# An antibody Fv against an archaeal glutaredoxin

How does an antibody grip a surface where charged side chains, greasy patches and exposed backbone lie side by side? Covering them sheds water, and every polar group buried then needs a new partner. That was the problem posed by this glutaredoxin from Candidatus Nanohaloarchaea. All structures and binding outcomes here were computed, not measured.

Target: MTEAEILTTPTCPHCTKLKEWMDQNGYDYTEVDPEEDTERAVELMRKSGERGVPQTFVGDEFVLGFRPDMVQELMEQSATADVKHR

Starting design: VH: QVQLVESGGGLVQPGRSLRLSCAASGFTISEFGMHWVRQVPGKGLEWVSGILKSDRQTVYADFVKGRFTIARDNAKNSLFLQMNSLRAEDTALYYCAKLGLFDPSDDRDRPVWGQGTTVTVSS VL: AIQMTQSPSSLSASVGDRVTITCRTSQTVLRLLNWYQQKPGKAPKLLIYDASNLESGVPSRFSGSGYGTDFTLTISSLQPEDFATYFCQQEYDEYRAFGQGTKVEIK

Folding the sequences together gives this model.
Amino acid sequence: MTEAEILTTPTCPHCTKLKEWMDQNGYDYTEVDPEEDTERAVELMRKSGERGVPQTFVGDEFVLGFRPDMVQELMEQSATADVKHR
Amino acid sequence: QVQLVESGGGLVQPGRSLRLSCAASGFTISEFGMHWVRQVPGKGLEWVSGILKSDRQTVYADFVKGRFTIARDNAKNSLFLQMNSLRAEDTALYYCAKLGLFDPSDDRDRPVWGQGTTVTVSS
Amino acid sequence: AIQMTQSPSSLSASVGDRVTITCRTSQTVLRLLNWYQQKPGKAPKLLIYDASNLESGVPSRFSGSGYGTDFTLTISSLQPEDFATYFCQQEYDEYRAFGQGTKVEIK
Repeated sequence: MTEAEILTTPTCPHCTKLKEWMDQNGYDYTEVDPEEDTERAVELMRKSGERGVPQTFVGDEFVLGFRPDMVQELMEQSATADVKHR
Repeated sequence: QVQLVESGGGLVQPGRSLRLSCAASGFTISEFGMHWVRQVPGKGLEWVSGILKSDRQTVYADFVKGRFTIARDNAKNSLFLQMNSLRAEDTALYYCAKLGLFDPSDDRDRPVWGQGTTVTVSS
Repeated sequence: AIQMTQSPSSLSASVGDRVTITCRTSQTVLRLLNWYQQKPGKAPKLLIYDASNLESGVPSRFSGSGYGTDFTLTISSLQPEDFATYFCQQEYDEYRAFGQGTKVEIK
């Protein structure tokens, strides 16, 4: 089961679009809001080197912005890797 | 000691190509997002393109999409901008820049700009 | 793309005047709005980051404020060396847009 972490804020239009798209495709994710979990948000931002939202993290990979094509590629690649290690 | 030095500008005819280079010293460019920003003389700053830390994600302003390609060579600690199908409106001073601002206590997380290299597209 | 609109486009002021420059964005950028100063023939220099934080080495007469879509750069007492063009720049998304600039001229 592949789970992403996404950096989001409540007022971010592209964050809303990302969550709606992920829900429609059945992708699991945990939200990280910099104002609610600052420590984890900083850790994620250090991985990407970016402070903007949304950001999607899958394993050691990340995507900045609303890029469903890139997010889908990461989610599907991670799911394939999990099956192989079973 | 942290420095960016652009090169490769010059006079070219419309429709031709040019490749800009940017050599970094004092920091490792693979650890940061890197950007090209241009400025038409007497006008404002215009962001052109960026490449994110992982090299997987490149971003382009609409006015250059499909014509310009950003890349970096981590072994040479250098950033590049391949500019194809050049137009008169691409005439500008082109800056290489590290724009990210993450940790104010870490000098490596502060913006760094080069001196710029001039591109003139004219018949 | 996030549109960045500065006001005014240019202004003239006397030494000692209080100068205010505004930047409006077409959508929220939270506090991720920076201000740069650029003098002729020089690369831009960061003044203010994240709306209100003064960059090291920048005189305290510079200050910034705002959140969301409306931002202000203030110079409390204009000095002759403050003749320059000022740009806002957002860091909210991957596109890093700049405002069109505000030219400040000393009378």

Numbering runs sequentially along each chain. H: and L: mark the antibody's heavy and light chains, and unprefixed residues belong to the target.

## L:L30I

We began in CDR-L1, where L:Leu30 only grazed Thr9 and Thr11. For predicted binding, L:L30I was beneficial, and it became the current lead. Isoleucine settled against Glu35, as did the framework's L:Tyr67. Branching nearer the backbone probably suited that surface.

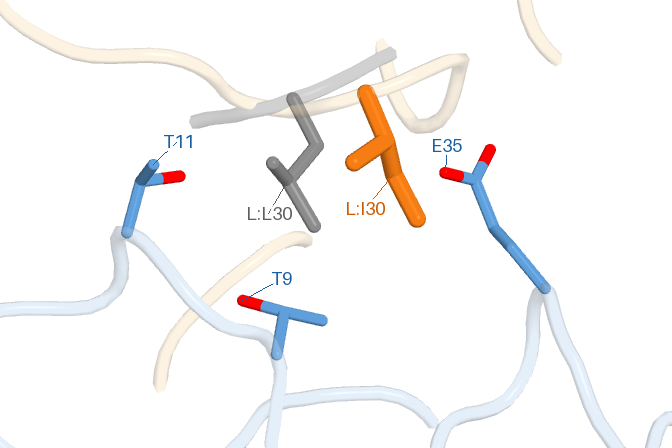
L:L30I near Thr9, Thr11 and Glu35, with old side chains gray, new ones orange and target residues blue. The close-ups each come from a single predicted structure, whose polar contacts are dashed; the discussion ignores those that don't recur across predictions.

## H:R56K/L:T28I/L:D93K

H:Arg56, in CDR-H2, paired with Glu61 and lay against Phe62. L:Thr28 skimmed Thr11, and L:Asp93, in CDR-L3, skimmed Gly52 and Val53. These mutations were expected to weaken binding greatly. L:Ile28 met Thr11 and L:Lys93 hydrogen-bonded to His14, but H:Lys56 abandoned Glu61 and H:Gln57 slipped off Leu64. The disturbance in CDR-H2 may have outweighed the gains.

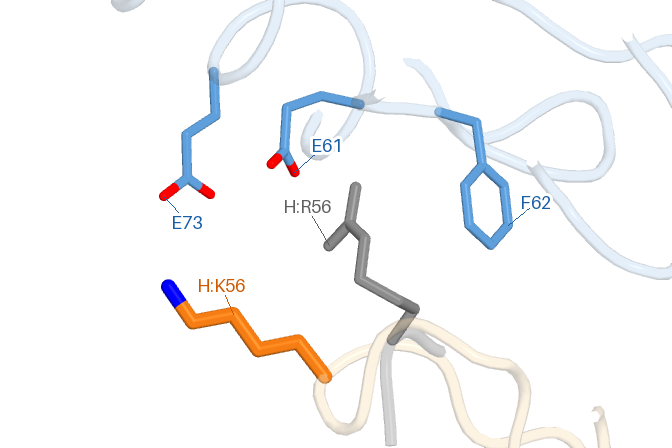
H:R56K with Glu61, Phe62 and Glu73.

## H:Q57K

H:Gln57 hydrogen-bonded to the Leu64 backbone and rested against Leu64 and Met70. The lysine variant's affinity was estimated to be far below the current lead's. It could not be placed reliably, so we can only guess that a positive charge substituted poorly for an amide beside these hydrophobic residues.

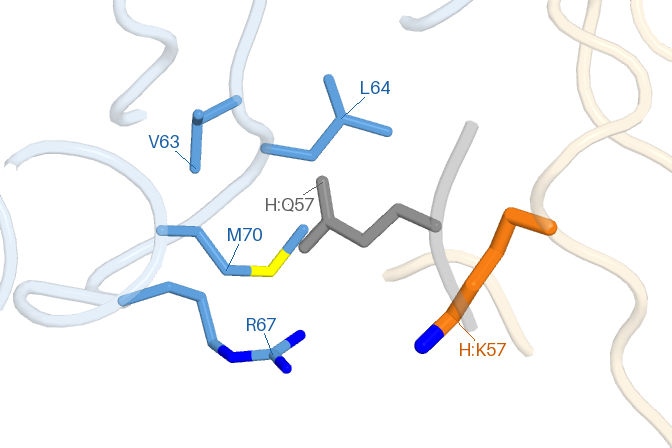
H:Q57K with Val63, Leu64, Arg67 and Met70.

## L:T28S

L:Thr28 sat at the rim, just brushing Thr11. As far as predicted binding went, serine was neutral, and we kept threonine. The same faint contact remained, suggesting that the methyl group contributed little.

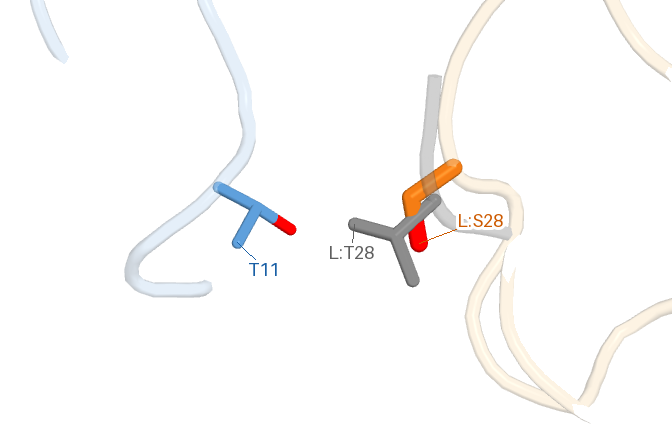
L:T28S beside Thr11.

## H:L52V/H:F102L

H:Leu52 touched Glu50, Phe62 and Leu64, while H:Phe102, in CDR-H3, lay against Arg46 and Arg51. The pair was expected to improve binding and was carried forward. Valine kept Glu50 and Phe62, and leucine reached Met45, Gly49 and Arg51. Smaller side chains perhaps seated better, though neither mutation was tested alone.

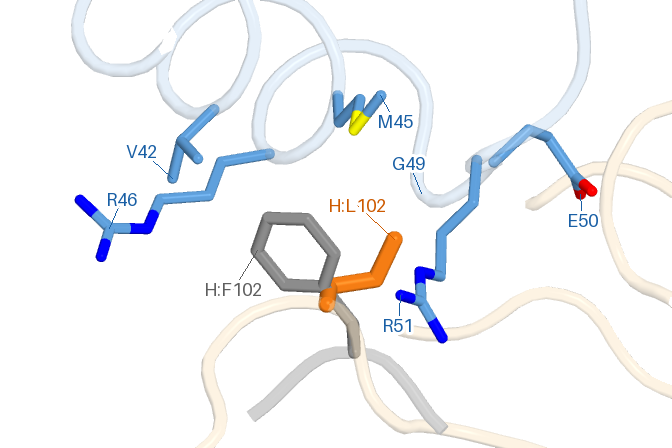
H:F102L among Val42, Met45, Arg46, Gly49, Glu50 and Arg51.

## H:G33P/H:K53R/L:I30M/L:R31P

H:Gly33, in CDR-H1, grazed Glu50, and H:Lys53 bonded to the backbone of Arg46 and Lys47. L:Ile30 touched Glu35, with which L:Arg31 formed a salt bridge. Estimated affinity stayed close to that of the current lead, which we retained. H:Arg53 preserved the backbone bonds, H:Pro33 met Gly49 and Glu50, and L:Met30 added Thr9. L:Pro31 gave up the salt bridge, so gains and losses may have cancelled.

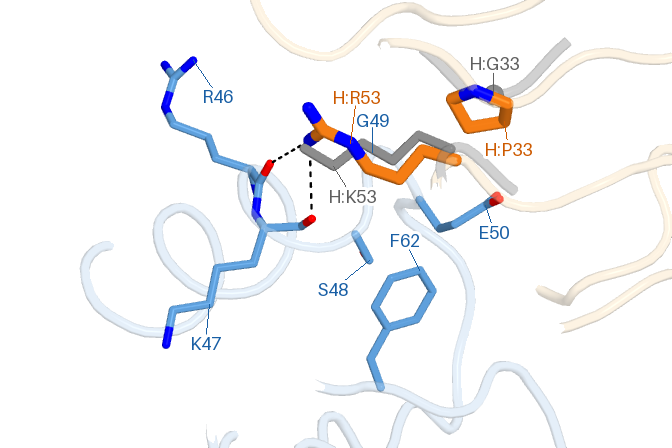
H:K53R and H:G33P with Arg46 through Glu50 and Phe62.

## H:S54N/H:D109E/L:R96K

H:Ser54 leaned on Phe62, H:Asp109 in CDR-H3 had no lasting contact, and L:Arg96 in CDR-L3 paired with Glu50. The combination was beneficial for modelled binding and became the current lead. Asparagine bonded to the Phe62 backbone, glutamate reached Arg46, and lysine kept Glu50. Longer reach at H:54 and H:109 plausibly helped, although L:Glu91 lost its salt bridge to Arg51.

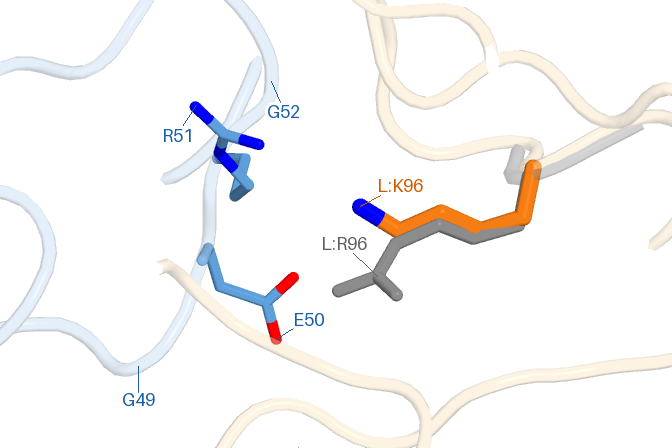
L:R96K with Gly49, Glu50, Arg51 and Gly52.

## H:L102Y/H:E109Y/L:I30L/L:D93S

H:Leu102 nestled among Val42, Met45, Arg46 and Arg51, and H:Glu109 paired with Arg46. L:Ile30 touched Glu35, while L:Asp93 skimmed Gly52 and Val53. This set was expected to weaken binding sharply. H:Tyr102 made only a backbone hydrogen bond to Arg51, H:Tyr109 touched Arg46 without a countercharge, L:Leu30 left Glu35, and L:Ser93 made no stable contact. Lost packing and lost charge pairing could both have mattered.

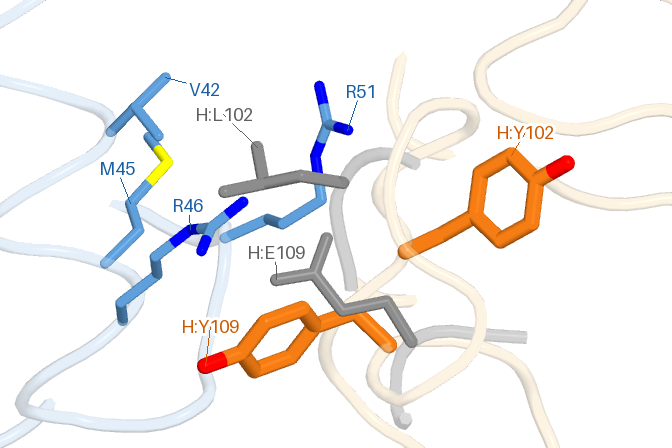
H:L102Y and H:E109Y with Val42, Met45, Arg46 and Arg51.

## H:E109D/L:I30F

Again H:Glu109 started out paired with Arg46, and L:Ile30 against Glu35. This variant's estimated affinity was much lower than the current lead's. Phenylalanine still touched Glu35, but the shorter aspartate lost Arg46, which paired with H:Asp103 instead. H:Leu101 also came away from Arg46, Gly49 and Glu50, so a shift in CDR-H3 may have been responsible.

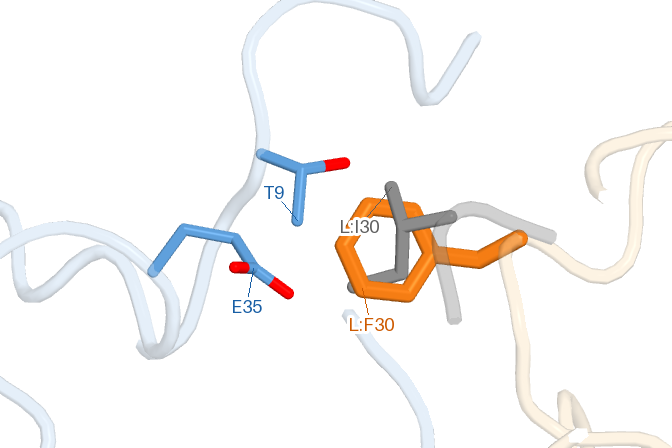
L:I30F with Thr9 and Glu35.

## H:V52A/H:L102I/L:L32E/L:E91S

H:Val52 touched Phe62 and Leu64, and H:Leu102 lay among Val42, Met45, Arg46 and Arg51. L:Leu32 grazed Arg51, while L:Glu91 rested against it without a salt bridge. For predicted binding these mutations were beneficial, and we kept them all.

Alanine held valine's contacts. Isoleucine spanned Met45, Arg46 and Gly49 through Arg51, bonding to Arg51 through the backbone. L:Glu32 formed a salt bridge with Arg51 as L:Ser91 drew back. Nearby, H:Gly33 and H:Lys53 made backbone-to-backbone bonds with Gly49 and Ser48 respectively, and H:His35 bonded to Glu50. A closer fit around this loop apparently outweighed lost bonds to Lys47, Glu61 and Phe62, though no single mutation could be credited.

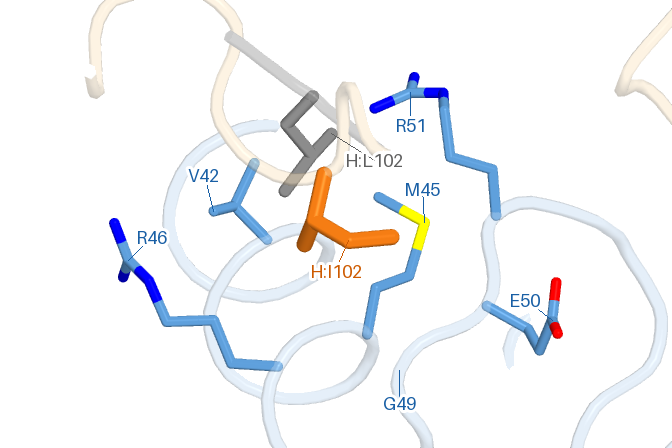
H:L102I among Val42, Met45, Arg46, Gly49, Glu50 and Arg51.

## H:R56D/H:D103S/L:I30V

H:Arg56 now paired with Glu73, H:Asp103 touched Val42 and paired with Arg46, and L:Ile30 lay against Glu35. The trio was expected to leave binding about as it was, and we did not adopt it. Valine kept Glu35, but both salt bridges vanished. The contacts did not explain this tolerance, though exposed salt bridges often contribute little.

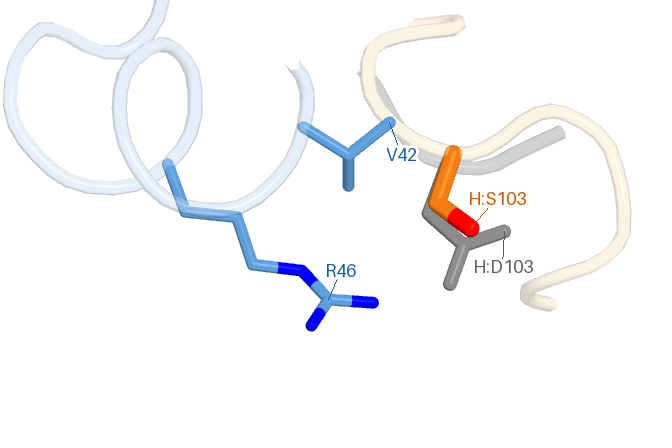
H:D103S with Val42 and Arg46.

## H:I51L/H:A52V/L:Y92W/L:K96D

H:Ile51 brushed Glu50, and H:Ala52 touched Phe62 and Leu64. L:Tyr92 covered Thr9, Cys12 and Val53, bonding to Thr9 and the Val53 backbone. L:Lys96 held Glu50 and the Arg51 backbone. Estimated affinity fell far below the current lead's. Tryptophan kept the packing but lost the Thr9 bond, valine lost Leu64, and H:Leu51 and L:Asp96 made no lasting contact. The bonds from H:Gly33, H:His35 and H:Lys53 to Ser48 through Glu50 also broke. Replacing Glu50's positive partner with an acid was a likely contributor.

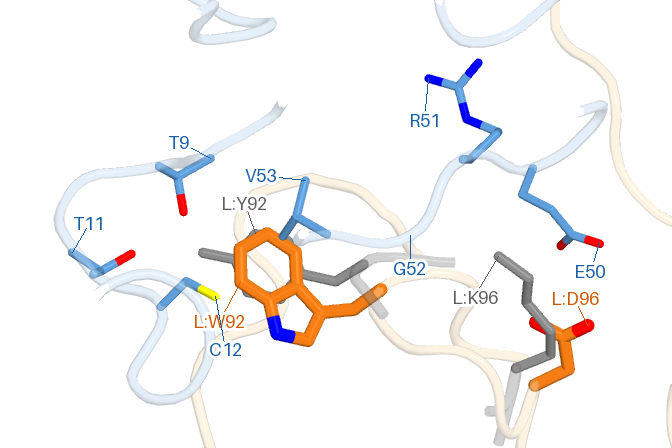
L:Y92W and L:K96D with Thr9, Cys12, Glu50, Arg51 and Val53.

## H:D103K/L:I30L/L:D50N/L:D93I

H:Asp103 paired with Arg46, and L:Ile30 touched Glu35. L:Asp50, in CDR-L2, grazed Arg51, and L:Asp93 skimmed Arg51 through Val53. For modelled binding, this set was strongly detrimental. Lysine kept only Val42, leucine moved to Thr9, and L:Asn50 and L:Ile93 stayed marginal. H:Asp106 took over Arg46, but H:Arg108 also came close to it. Since an earlier variant had tolerated H:Ser103, added positive charge near the target's arginines seemed a better explanation than the lost salt bridge.

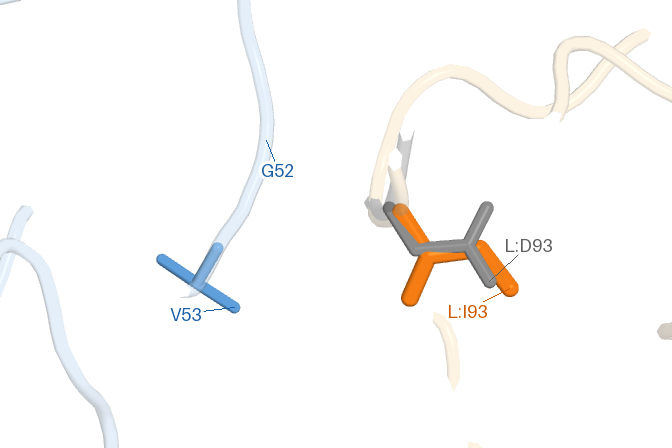
L:D93I with Gly52 and Val53.

## H:L101M

H:Leu101 bonded to Arg51 through its backbone. Methionine was expected to leave binding essentially unchanged, so leucine stayed. The bond survived, presumably because either residue offered the same backbone.

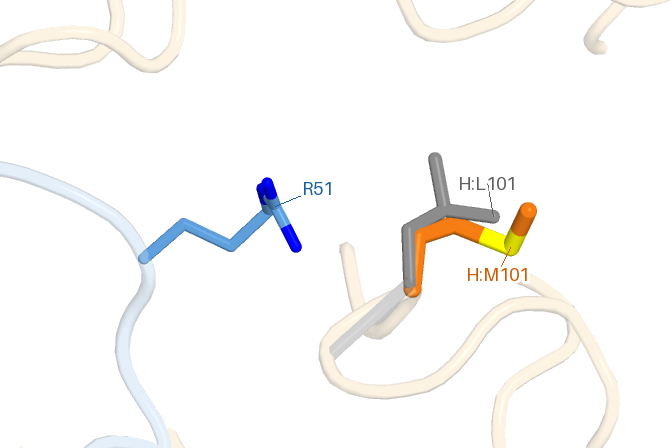
H:L101M beside Arg51.

## H:G33S/L:Y92R/L:D93G

H:Gly33 bonded to the Gly49 backbone, L:Tyr92 covered Thr9, Cys12 and Val53, and L:Asp93 skimmed Arg51 through Val53. This variant's estimated affinity was far lower than the current lead's. Serine traded Gly49 for a bond to Glu50, which H:His35 lost. Arginine merely grazed Val53, and glycine barely reached Glu50 and Gly52. Losing the aromatic contacts and backbone pairing probably both hurt.

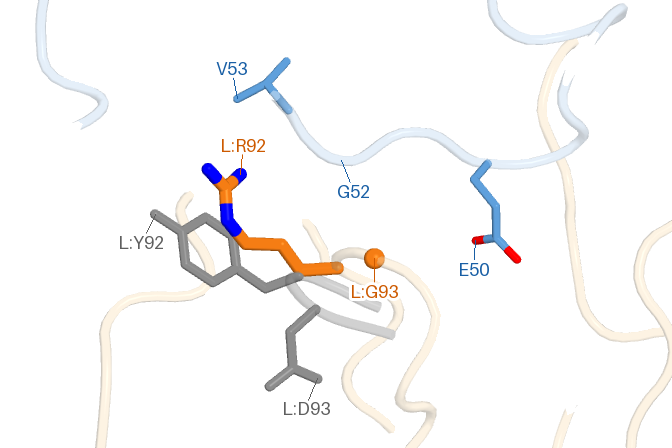
L:Y92R and L:D93G with Glu50, Gly52 and Val53, the old binder laid onto the new pose.

## The final design

The best design came from the tenth trial. It carried H:L52A/H:S54N/H:F102I/H:D109E and L:L30I/L:L32E/L:E91S/L:R96K, and was predicted to bind far better than the start, with a confidently modelled interface.

Final design: VH: QVQLVESGGGLVQPGRSLRLSCAASGFTISEFGMHWVRQVPGKGLEWVSGIAKNDRQTVYADFVKGRFTIARDNAKNSLFLQMNSLRAEDTALYYCAKLGLIDPSDDRERPVWGQGTTVTVSS VL: AIQMTQSPSSLSASVGDRVTITCRTSQTVIRELNWYQQKPGKAPKLLIYDASNLESGVPSRFSGSGYGTDFTLTISSLQPEDFATYFCQQSYDEYKAFGQGTKVEIK

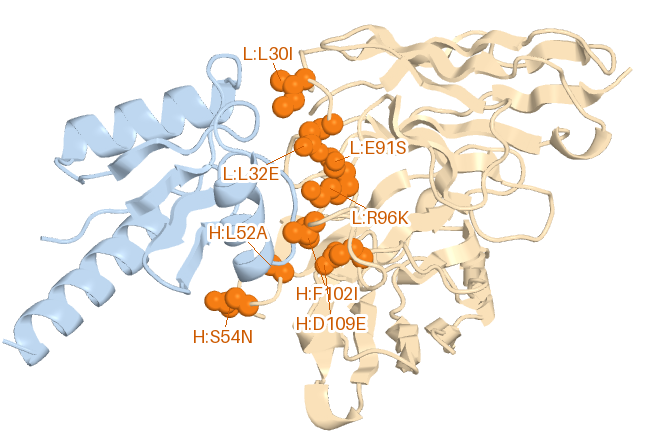
The final complex, target pale blue and binder pale orange, with side chains that differ from the start as orange spheres.

## What this target wants

The predictions favored a close fit around the loop from Gly49 to Val53. That meant backbone bonds from H:Gly33, H:Lys53 and H:Leu101, a branched aliphatic residue at H:102, a positive partner for Glu50 at L:96, and an acid for Arg51 at L:32. On the flanks, they favored a small side chain at H:52 and glutamine at H:57 against Phe62 and Leu64, tyrosine at L:92 over Cys12 and Val53, and isoleucine at L:30 against Glu35.

They argued against lysine at H:57 and, less certainly because those mutations came in groups, against tyrosine at H:102, leucine at L:30, arginine at L:92, an acid at L:96 and added positive charge near Arg46.